# Redesigning a minibinder for a Kyrpidia HTH iclR-type protein

The target is an HTH iclR-type domain-containing protein from Kyrpidia.

Target sequence: MISRRKEAEIVQTSKSTLVTVGNALRLLKLFSHETAEIGVNEMSRALMLAKSTVSRMVSTLVQESILERNPENGKYRLNPLLLEIGLIAQERFGRESATNPPEEGRHERGSP

Starting binder sequence: PPARKYGKYDTKEEAKAEFRKLVEALIASGKASIDPSEFDLDTLEGLIAAFEYYESVDMDDKEYMDFVDAMMQLAEEFGEEEAEEFFDKYFQ

Computed backbone of the complex, before any changes:
């Protein structure tokens, strides 16, 4: 009765979910010091994805404030929100002892 | 007007007009030759045919962004189920 757990349905669901997230993350990694703005044409070539698939991904990333559109040239760039996320991650690992005193009964945030 | 996921324009007729303006520019620049009147943008079948033809055109990034914006909004105007069929075909 367990043959279903080998079924393509389970594998297909996992692969589809992981692939979409993986592709979005690979898209973000295309940005660099040399390439601050990237259009769908280059993203499509670099990711080996159809332009329509890329367009849907970037539209979602813009809606979620991860990318910004530049309608003047049709390219996209990283949203400053990513800096805030990076600073939070860095703060938790690099600065946790400085302003985070869990003195008796303090907020979980400590300082603020 | 309420924001839409792909809604840059207030009406279907405005989205069609902007699409025609884009394609006319593509034709004027020699990148396309088929006029938008060759496609029935009031049917999903016609919209799909237009997408398939113009998506293959060598558009620059701005032209492609404007093209996709128009196509997505036109697809949304058919209704949720029809729009999902369009999205699933091209955004896998």
């Amino acid at each position: 009765m367990i043959s279903r757990r080998k079924e393509a349905e389970i594998v297909q669901t996992s692969k589809s979910t992981l692939v979409t997230v993986g592709n979005a993350l690979r898209l973000l990694k295309l940005f660099s010091h040399e390439t601050a703005e990237i259009g769908v044409n280059e993203m499509s070539r670099a990711l080996m994805l159809a332009k329509s698939t890329v367009s849907r991904m970037v539209s979602t990333l813009v809606q979620e404030s991860i990318l910004e559109r530049n309608p003047e040239n049709g390219k996209y760039r990283l949203n400053p929100l990513l800096l805030e996320i990076g600073l939070i991650a860095q703060e938790r690992f690099g600065r946790e002892s400085a302003t985070n005193p869990p003195e008796e009964g303090r907020h979980e945030r400590g300082s603020p | 007007p309420p924001a839409r996921k792909y809604g840059k324009y207030d009406t279907k007729e405005e989205a069609k007009a902007e699409f025609r303006k884009l394609v006319e520019a593509l034709i004027a620049s020699g990148k396309a030759s088929i006029d938008p009147s060759e496609f029935d943008l009031d049917t999903l079948e016609g919209l799909i045919a237009a997408f398939e033809y113009y998506e293959s055109v060598d558009m620059d990034d701005k032209e492609y962004m404007d093209f996709v914006d128009a196509m997505m909004q036109l697809a949304e105007e058919f209704g949720e189920e029809e729009a999902e069929e369009f999205f699933d075909k091209y955004f896998q």

Nothing here was measured: every structure and every effect on binding is a computed prediction.

## Design 1

Is the effect on affinity positive, negative or null when the binder changes Y to L at position 6, D to K at 61, K to H at 62 and Y to T at 90?

Result: Predicted to be strongly negative. No reliable complex emerges. In the starting binder, D61 on helix 3 hydrogen-bonds to target N41 and forms a salt bridge with target K75. A lysine could repel K75, though the other mutations may share the blame.

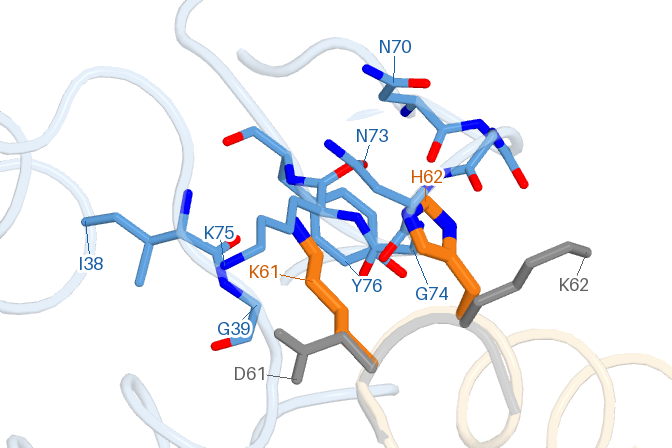
D to K at 61 and K to H at 62, overlaid on the earlier pose, with old side chains gray, new ones orange and target residues, including N73 and K75, blue. Throughout, dashed lines are the polar contacts of just the one model drawn; the text counts only contacts that most of the models share.

## Design 2

Does the binder hold more tightly than the start with K to M at position 5, E to D at 55, D to A at 61 and F to I at 91?

Result: No; predicted binding is far weaker. The binder cannot be placed with confidence. Alanine lacks the hydrogen-bonding group of D61, and isoleucine may not reproduce the packing of loop residue F91 against target S52 and R56.

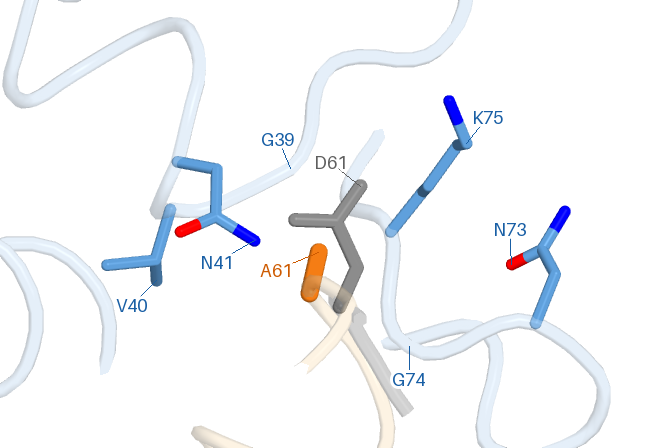
D to A at 61, overlaid on the earlier pose near target N41 and K75.

## Design 3

Would E to N at position 55, D to S at 61, D to Y at 69 and Y to R at 90 disrupt binding?

Result: Yes, modelled binding is severely disrupted. There is no dependable pose to inspect. Binder D61 and D69 pair with target K75 and R69 respectively, so removing both acids may contribute.

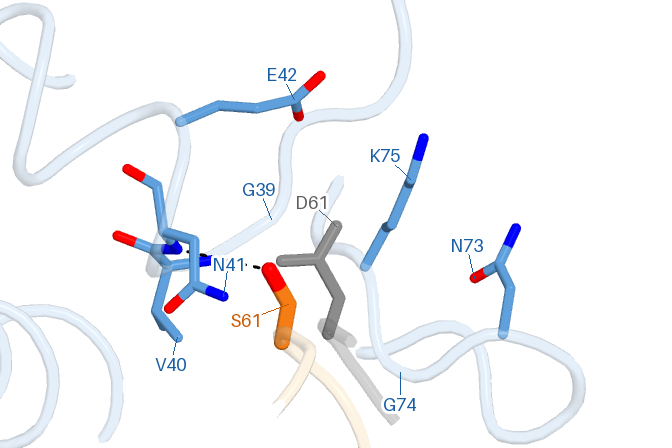
D to S at 61, with target G39, N41 and K75.

## Design 4

What would you expect D to N at position 61 and K to R at 62 to do to binding strength?

Result: Probably nothing, according to the prediction. Binder N61 gives up the salt bridge but keeps hydrogen bonds to target N41, adding others to E42 and the V40 backbone. Binder R62 still rests on target N73, without the old backbone bonds. Hydrogen bonding may therefore matter more than charge at 61. The start remains the best design so far.

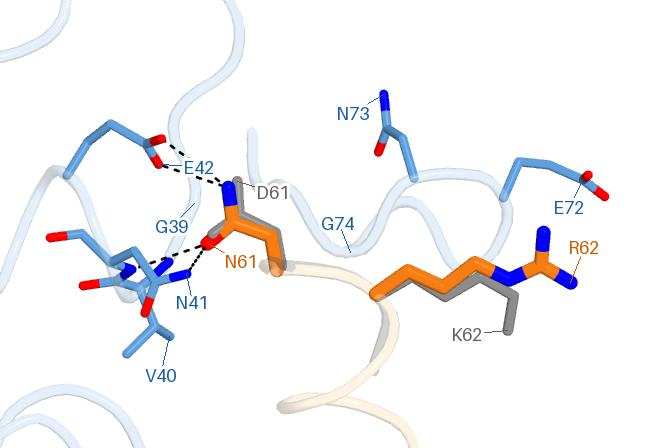
D to N at 61 and K to R at 62, with target N41, E42 and N73.

## Design 5

Is D to S at position 61 with Y to L at 64 affinity-enhancing, affinity-reducing or neutral?

Result: Predicted to be sharply affinity-reducing. No convincing complex forms. Binder Y64, on helix 3, lies against target V40 and K51 and hydrogen-bonds to the S52 backbone. Leucine has no ring or hydroxyl, and serine may be too short to replace D61.

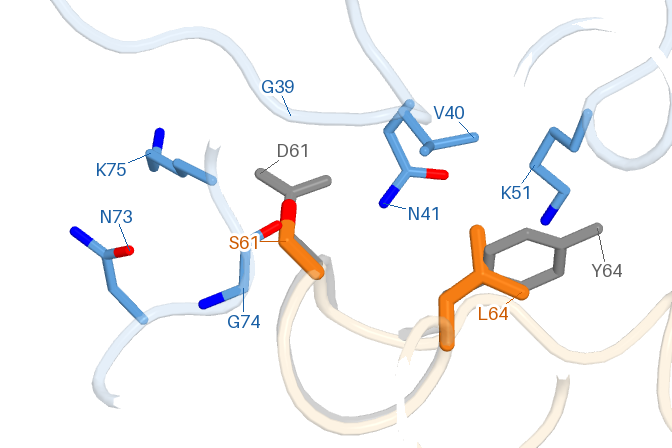
D to S at 61 and Y to L at 64, overlaid on the earlier pose near target V40, N41 and K51.

## Design 6

How do K to D at position 62 and D to L at 69 change affinity?

Result: They leave computed affinity about the same. The salt bridge to target R69 moves along helix 3 from binder position 69 to 62, which may compensate. The binder shifts, bringing its Y6 against target S59, V62 and Y76 while losing some hydrogen bonds to target N41. Neither mutation is kept.

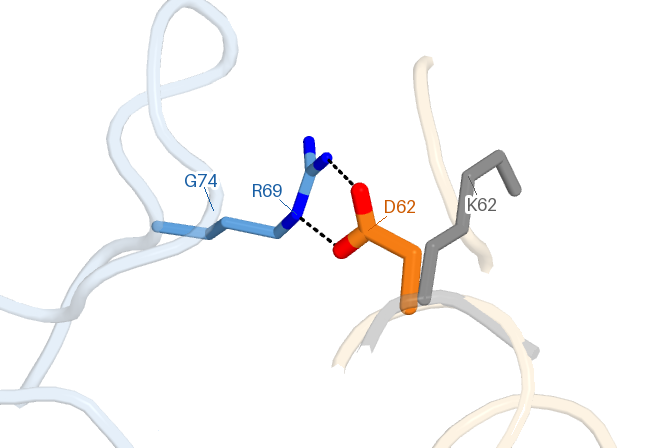
K to D at 62 near target R69 and G74, with the old binder overlaid on the new pose.

## Design 7

Is the effect of F to L at position 87 and Y to Q at 90 on affinity positive, negative or null?

Result: Positive, in the prediction. On binder helix 4, L87 settles against target R56, which F87 only grazed, while Q90 loses the backbone hydrogen bond Y90 made with target S52. Leucine may fit the arginine's hydrocarbon stem better, although neither mutation is tested alone. Both carry forward into the best design so far.

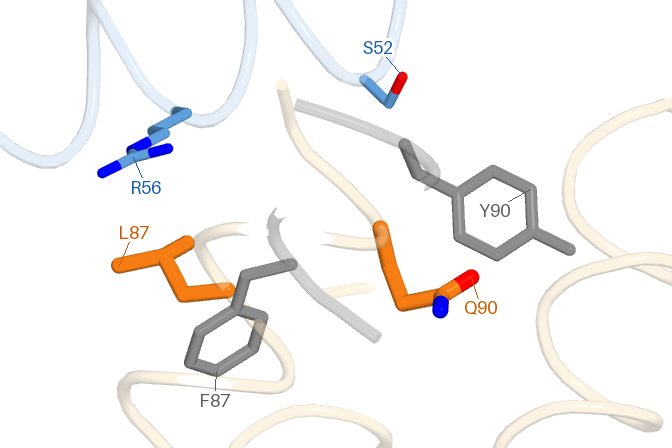
F to L at 87 and Y to Q at 90, with target S52 and R56.

## Design 8

With E to D at position 55, M to E at 65 and F to L at 91, is binding tighter than in the best design so far?

Result: No; modelled binding is weaker. On helix 3, E65 keeps the methionine's packing and adds a salt bridge to target R69 and a hydrogen bond to target Y76. Binder L91, however, loses target S52 and S55. That loss, or the cost of partly burying a charge, may outweigh the new bonds.

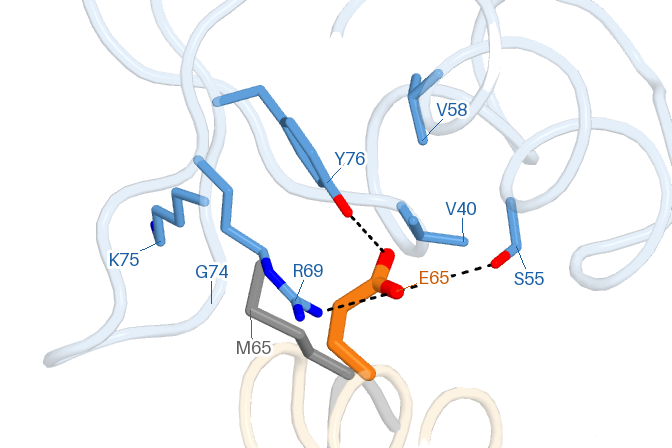
M to E at 65, with target R69, G74 and Y76.

## Design 9

Would L to Q at position 87 and F to L at 91 disrupt binding?

Result: Yes, predicted binding weakens. Binder Q87 only skims target R56, and L91 retains target S52 but loses S55 and R56. Hydrophobic cover for this arginine appears useful.

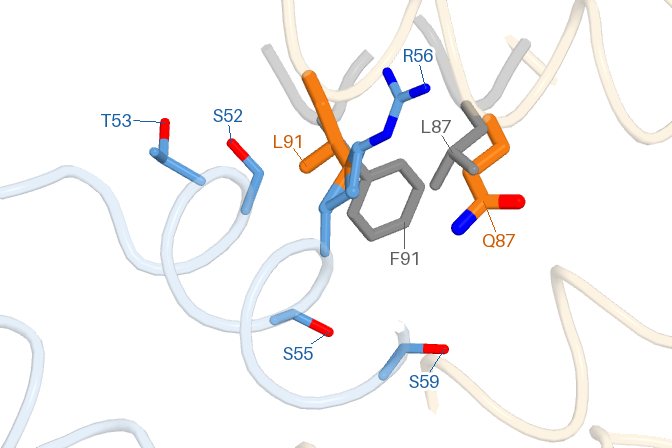
L to Q at 87 and F to L at 91, with target S52, S55 and R56.

## Design 10

What would you expect from E to L at position 55, Y to S at 64 and L to Y at 87?

Result: Weaker binding is predicted. The pose moves, and L55 on helix 2 gains packing against target K51 and S52. Binder S64 hydrogen-bonds to K51 but loses the tyrosine's packing, while Y87 hardly reaches target R56 and binder D88 loses its salt bridge to it. These losses plausibly outweigh the gains.

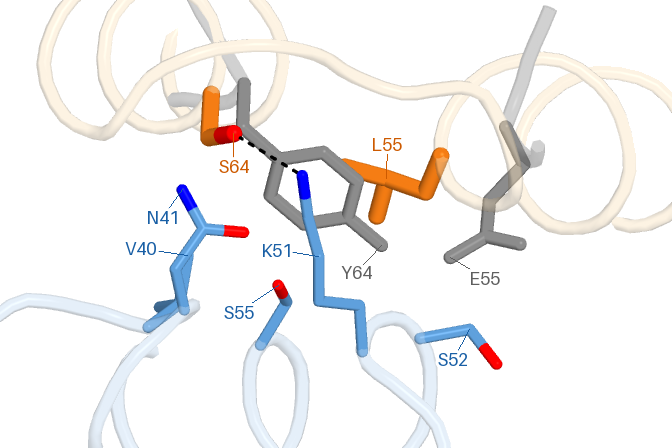
Y to S at 64 and E to L at 55, with target V40, K51 and S52.

## Design 11

How would you classify V to S at position 57 with D to I at 60: affinity-enhancing, affinity-reducing or neutral?

Result: Strongly affinity-reducing, as computed. Both binder loop positions behave as before, with 57 making a backbone hydrogen bond to target K51 and 60 brushing target N41. The contacts do not explain the drop.

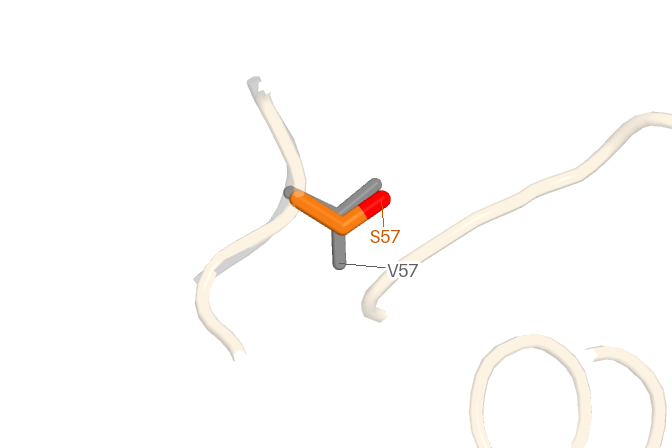
V to S at 57, with no target residue near enough to draw.

## Design 12

How does affinity respond to E to S at position 55, K to N at 62, M to Q at 65 and Q to A at 92?

Result: Predicted affinity falls steeply. The binder finds no reliable placement. Its M65 had nestled against target R69, G74 and Y76, a patch that may suit polar glutamine poorly, but the cause cannot be isolated.

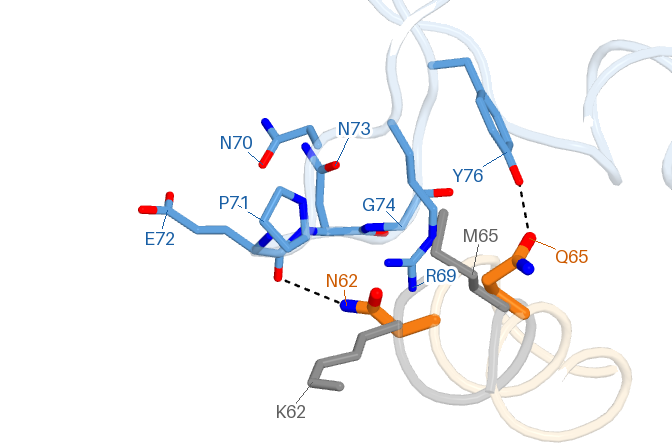
M to Q at 65 and K to N at 62, with target R69, N73 and Y76.

## Design 13

Do E to I at position 55, L to R at 87 and F to Y at 91 have a positive, negative or null effect on affinity?

Result: The computed effect is strongly negative. Binder R87 makes little contact with target R56, perhaps because like charges repel. Binder Y91 stays against R56 but loses target S52 and S55.

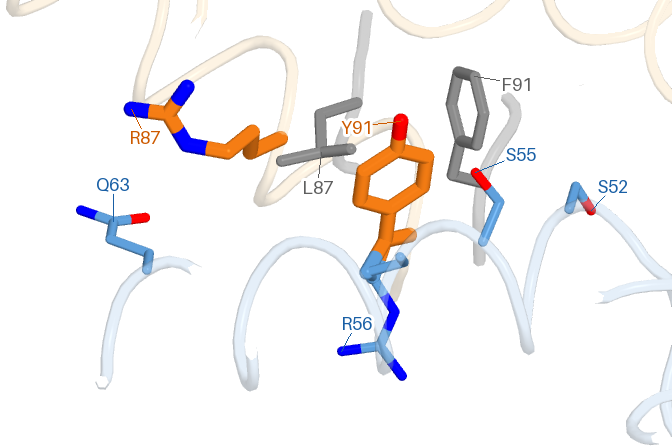
F to Y at 91 and L to R at 87, with target S52, S55 and R56.

## Design 14

Does binding tighten with K to L at position 8, D to E at 60, D to S at 61 and Y to L at 64?

Result: No; it is predicted to be far weaker. Replacing binder loop residue K8 removes a positive charge near target R69, yet no trustworthy pose results. The mutations at 61 and 64 repeat those of design 5, making them the likely cause.

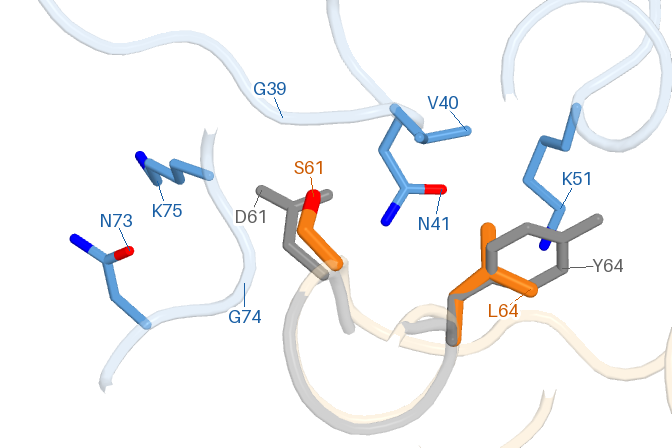
D to S at 61 and Y to L at 64, superimposed on the earlier pose beside target V40, N41 and K51.

## Design 15

Would I to K at position 27, Y to F at 53, V to E at 57 and L to F at 87 disrupt binding?

Result: Yes, modelled binding is weaker. Binder E57 loses the backbone hydrogen bond to target K51, while F87 still leans on target R56. The lost bond may matter, as may indirect effects from binder positions 27 and 53, on helices 1 and 2, which make no lasting target contact.

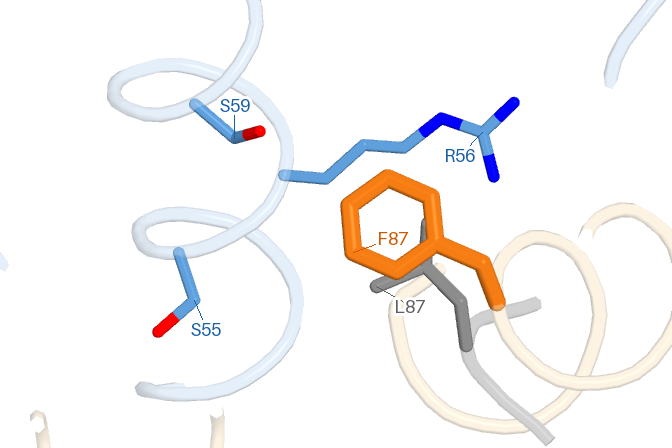
L to F at 87, with target S55, R56 and S59.

## Design 16

What might A to L at position 3, V to I at 57, D to S at 60 and Q to S at 73 do to binding?

Result: They are expected to strengthen it. Binder I57 keeps the backbone bond to target K51, and S60 only brushes target N41. Neither L3, in a loop, nor S73, on helix 3, steadily touches the target, so the contacts leave the gain unexplained. All four mutations carry forward.

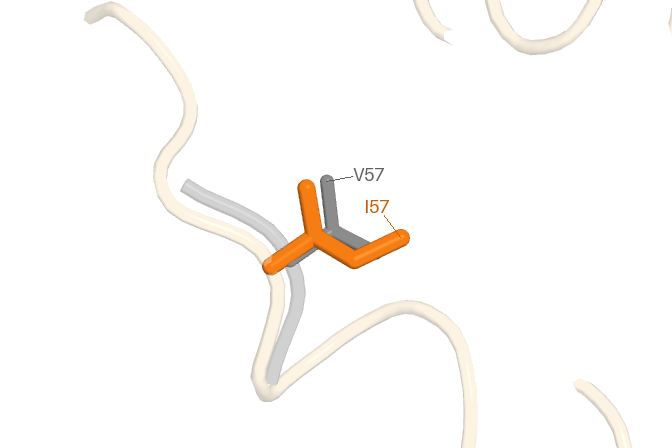
V to I at 57, with no target residue close enough to show.

## Design 17

Is the combination of I to H at position 48, E to Q at 63 and M to L at 72 affinity-enhancing, affinity-reducing or neutral?

Result: Affinity-enhancing, by prediction. These positions on binder helices 2 and 3 have no persistent target contact before or after. Elsewhere, binder L87 and Q90 gain backbone hydrogen bonds to target R56 and S52, while binder Q92 loses one to target T53. The benefit is presumably indirect. All three mutations are kept.

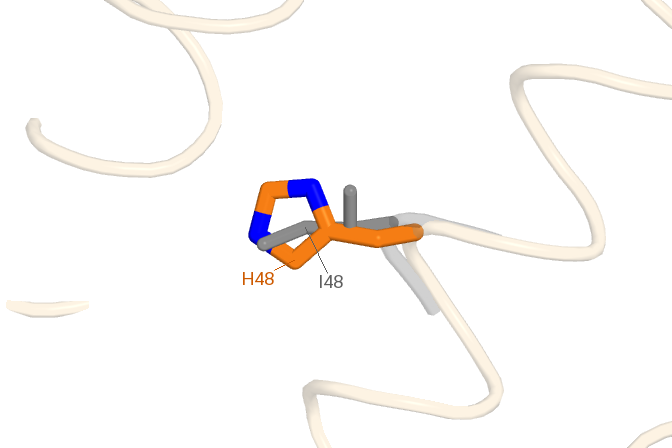
I to H at 48, with no target residue within drawing range.

## Design 18

How do K to Q at position 62, M to V at 65 and D to Y at 69 change affinity?

Result: They greatly lower predicted affinity. The pose becomes uncertain. Valine may be too short to match M65 against target R69, P71, G74 and Y76. The salt bridge from binder D69 also goes, and unlike in design 6, no acid at 62 replaces it.

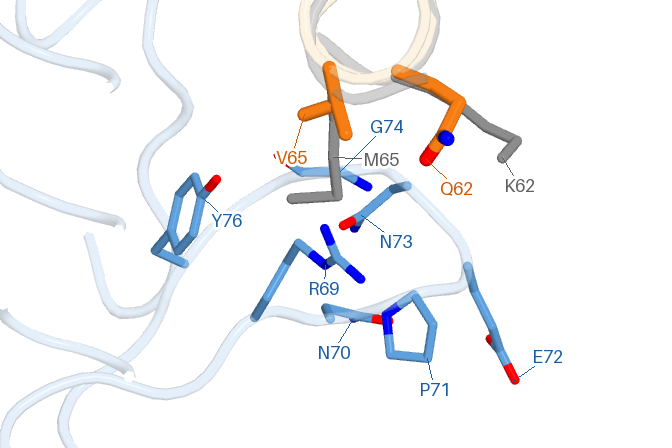
M to V at 65 and K to Q at 62, with target R69, P71 and Y76.

## Design 19

Is the effect on affinity positive, negative or null for K to M at position 62, Y to F at 64, M to Q at 65 and D to E at 88?

Result: Strongly negative in the model. Binder F64 still packs but loses the hydrogen bond to target S52, and binder Q65 trades its packing for a hydrogen bond to target Y76. Salt bridges to target R56 and R69 also disappear. These losses probably add up.

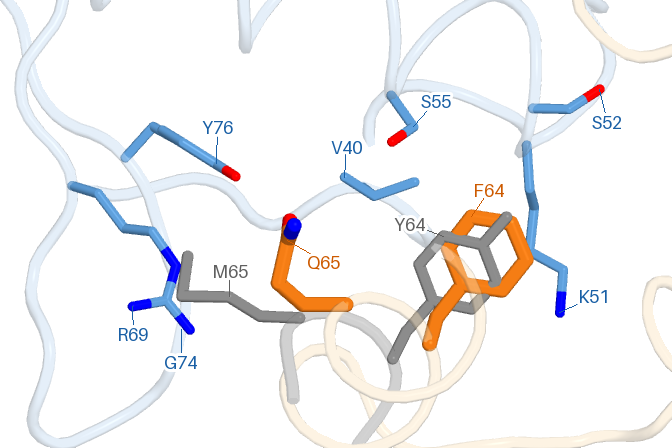
Y to F at 64 and M to Q at 65, with target V40, S52, R69 and Y76.

## What this target wants

Design 17 is the best overall, and its predicted binding is far better than that of the start.

Final sequence: PPLRKYGKYDTKEEAKAEFRKLVEALIASGKASIDPSEFDLDTLEGLHAAFEYYESIDMSDKQYMDFVDAMLSLAEEFGEEEAEEFLDKQFQ

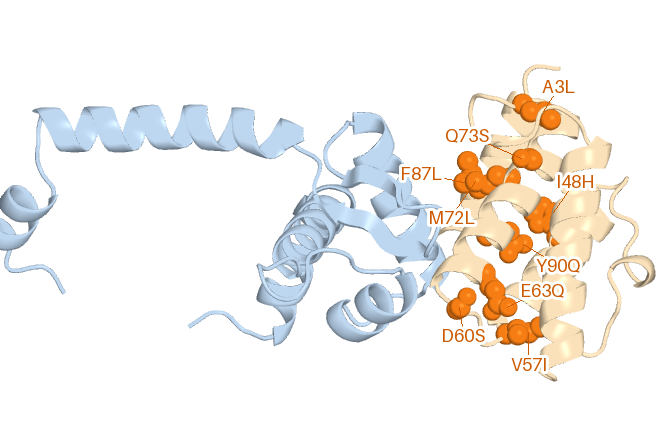
The final complex, with the target pale blue, the binder pale orange and mutated side chains as orange spheres.

Because mutations always come in groups, these preferences are inferences. On binder helix 3, the predictions favor D or N at 61 to hydrogen-bond with target N41, tyrosine at 64 against target V40, K51 and S52, and methionine at 65 against target R69, G74 and Y76. They also favor an acid within reach of target R69, at binder position 69 or 62.

Near the binder's C-terminus, they favor surrounding target R56 with hydrophobic L87, acidic D88 and aromatic F91. At binder loop position 57, which makes a backbone bond to target K51, V or I fares best.

The predictions argue against K, A or S at 61, replacing Y64 or F91, polar or shorter side chains at 65, and polar or positive ones at 87.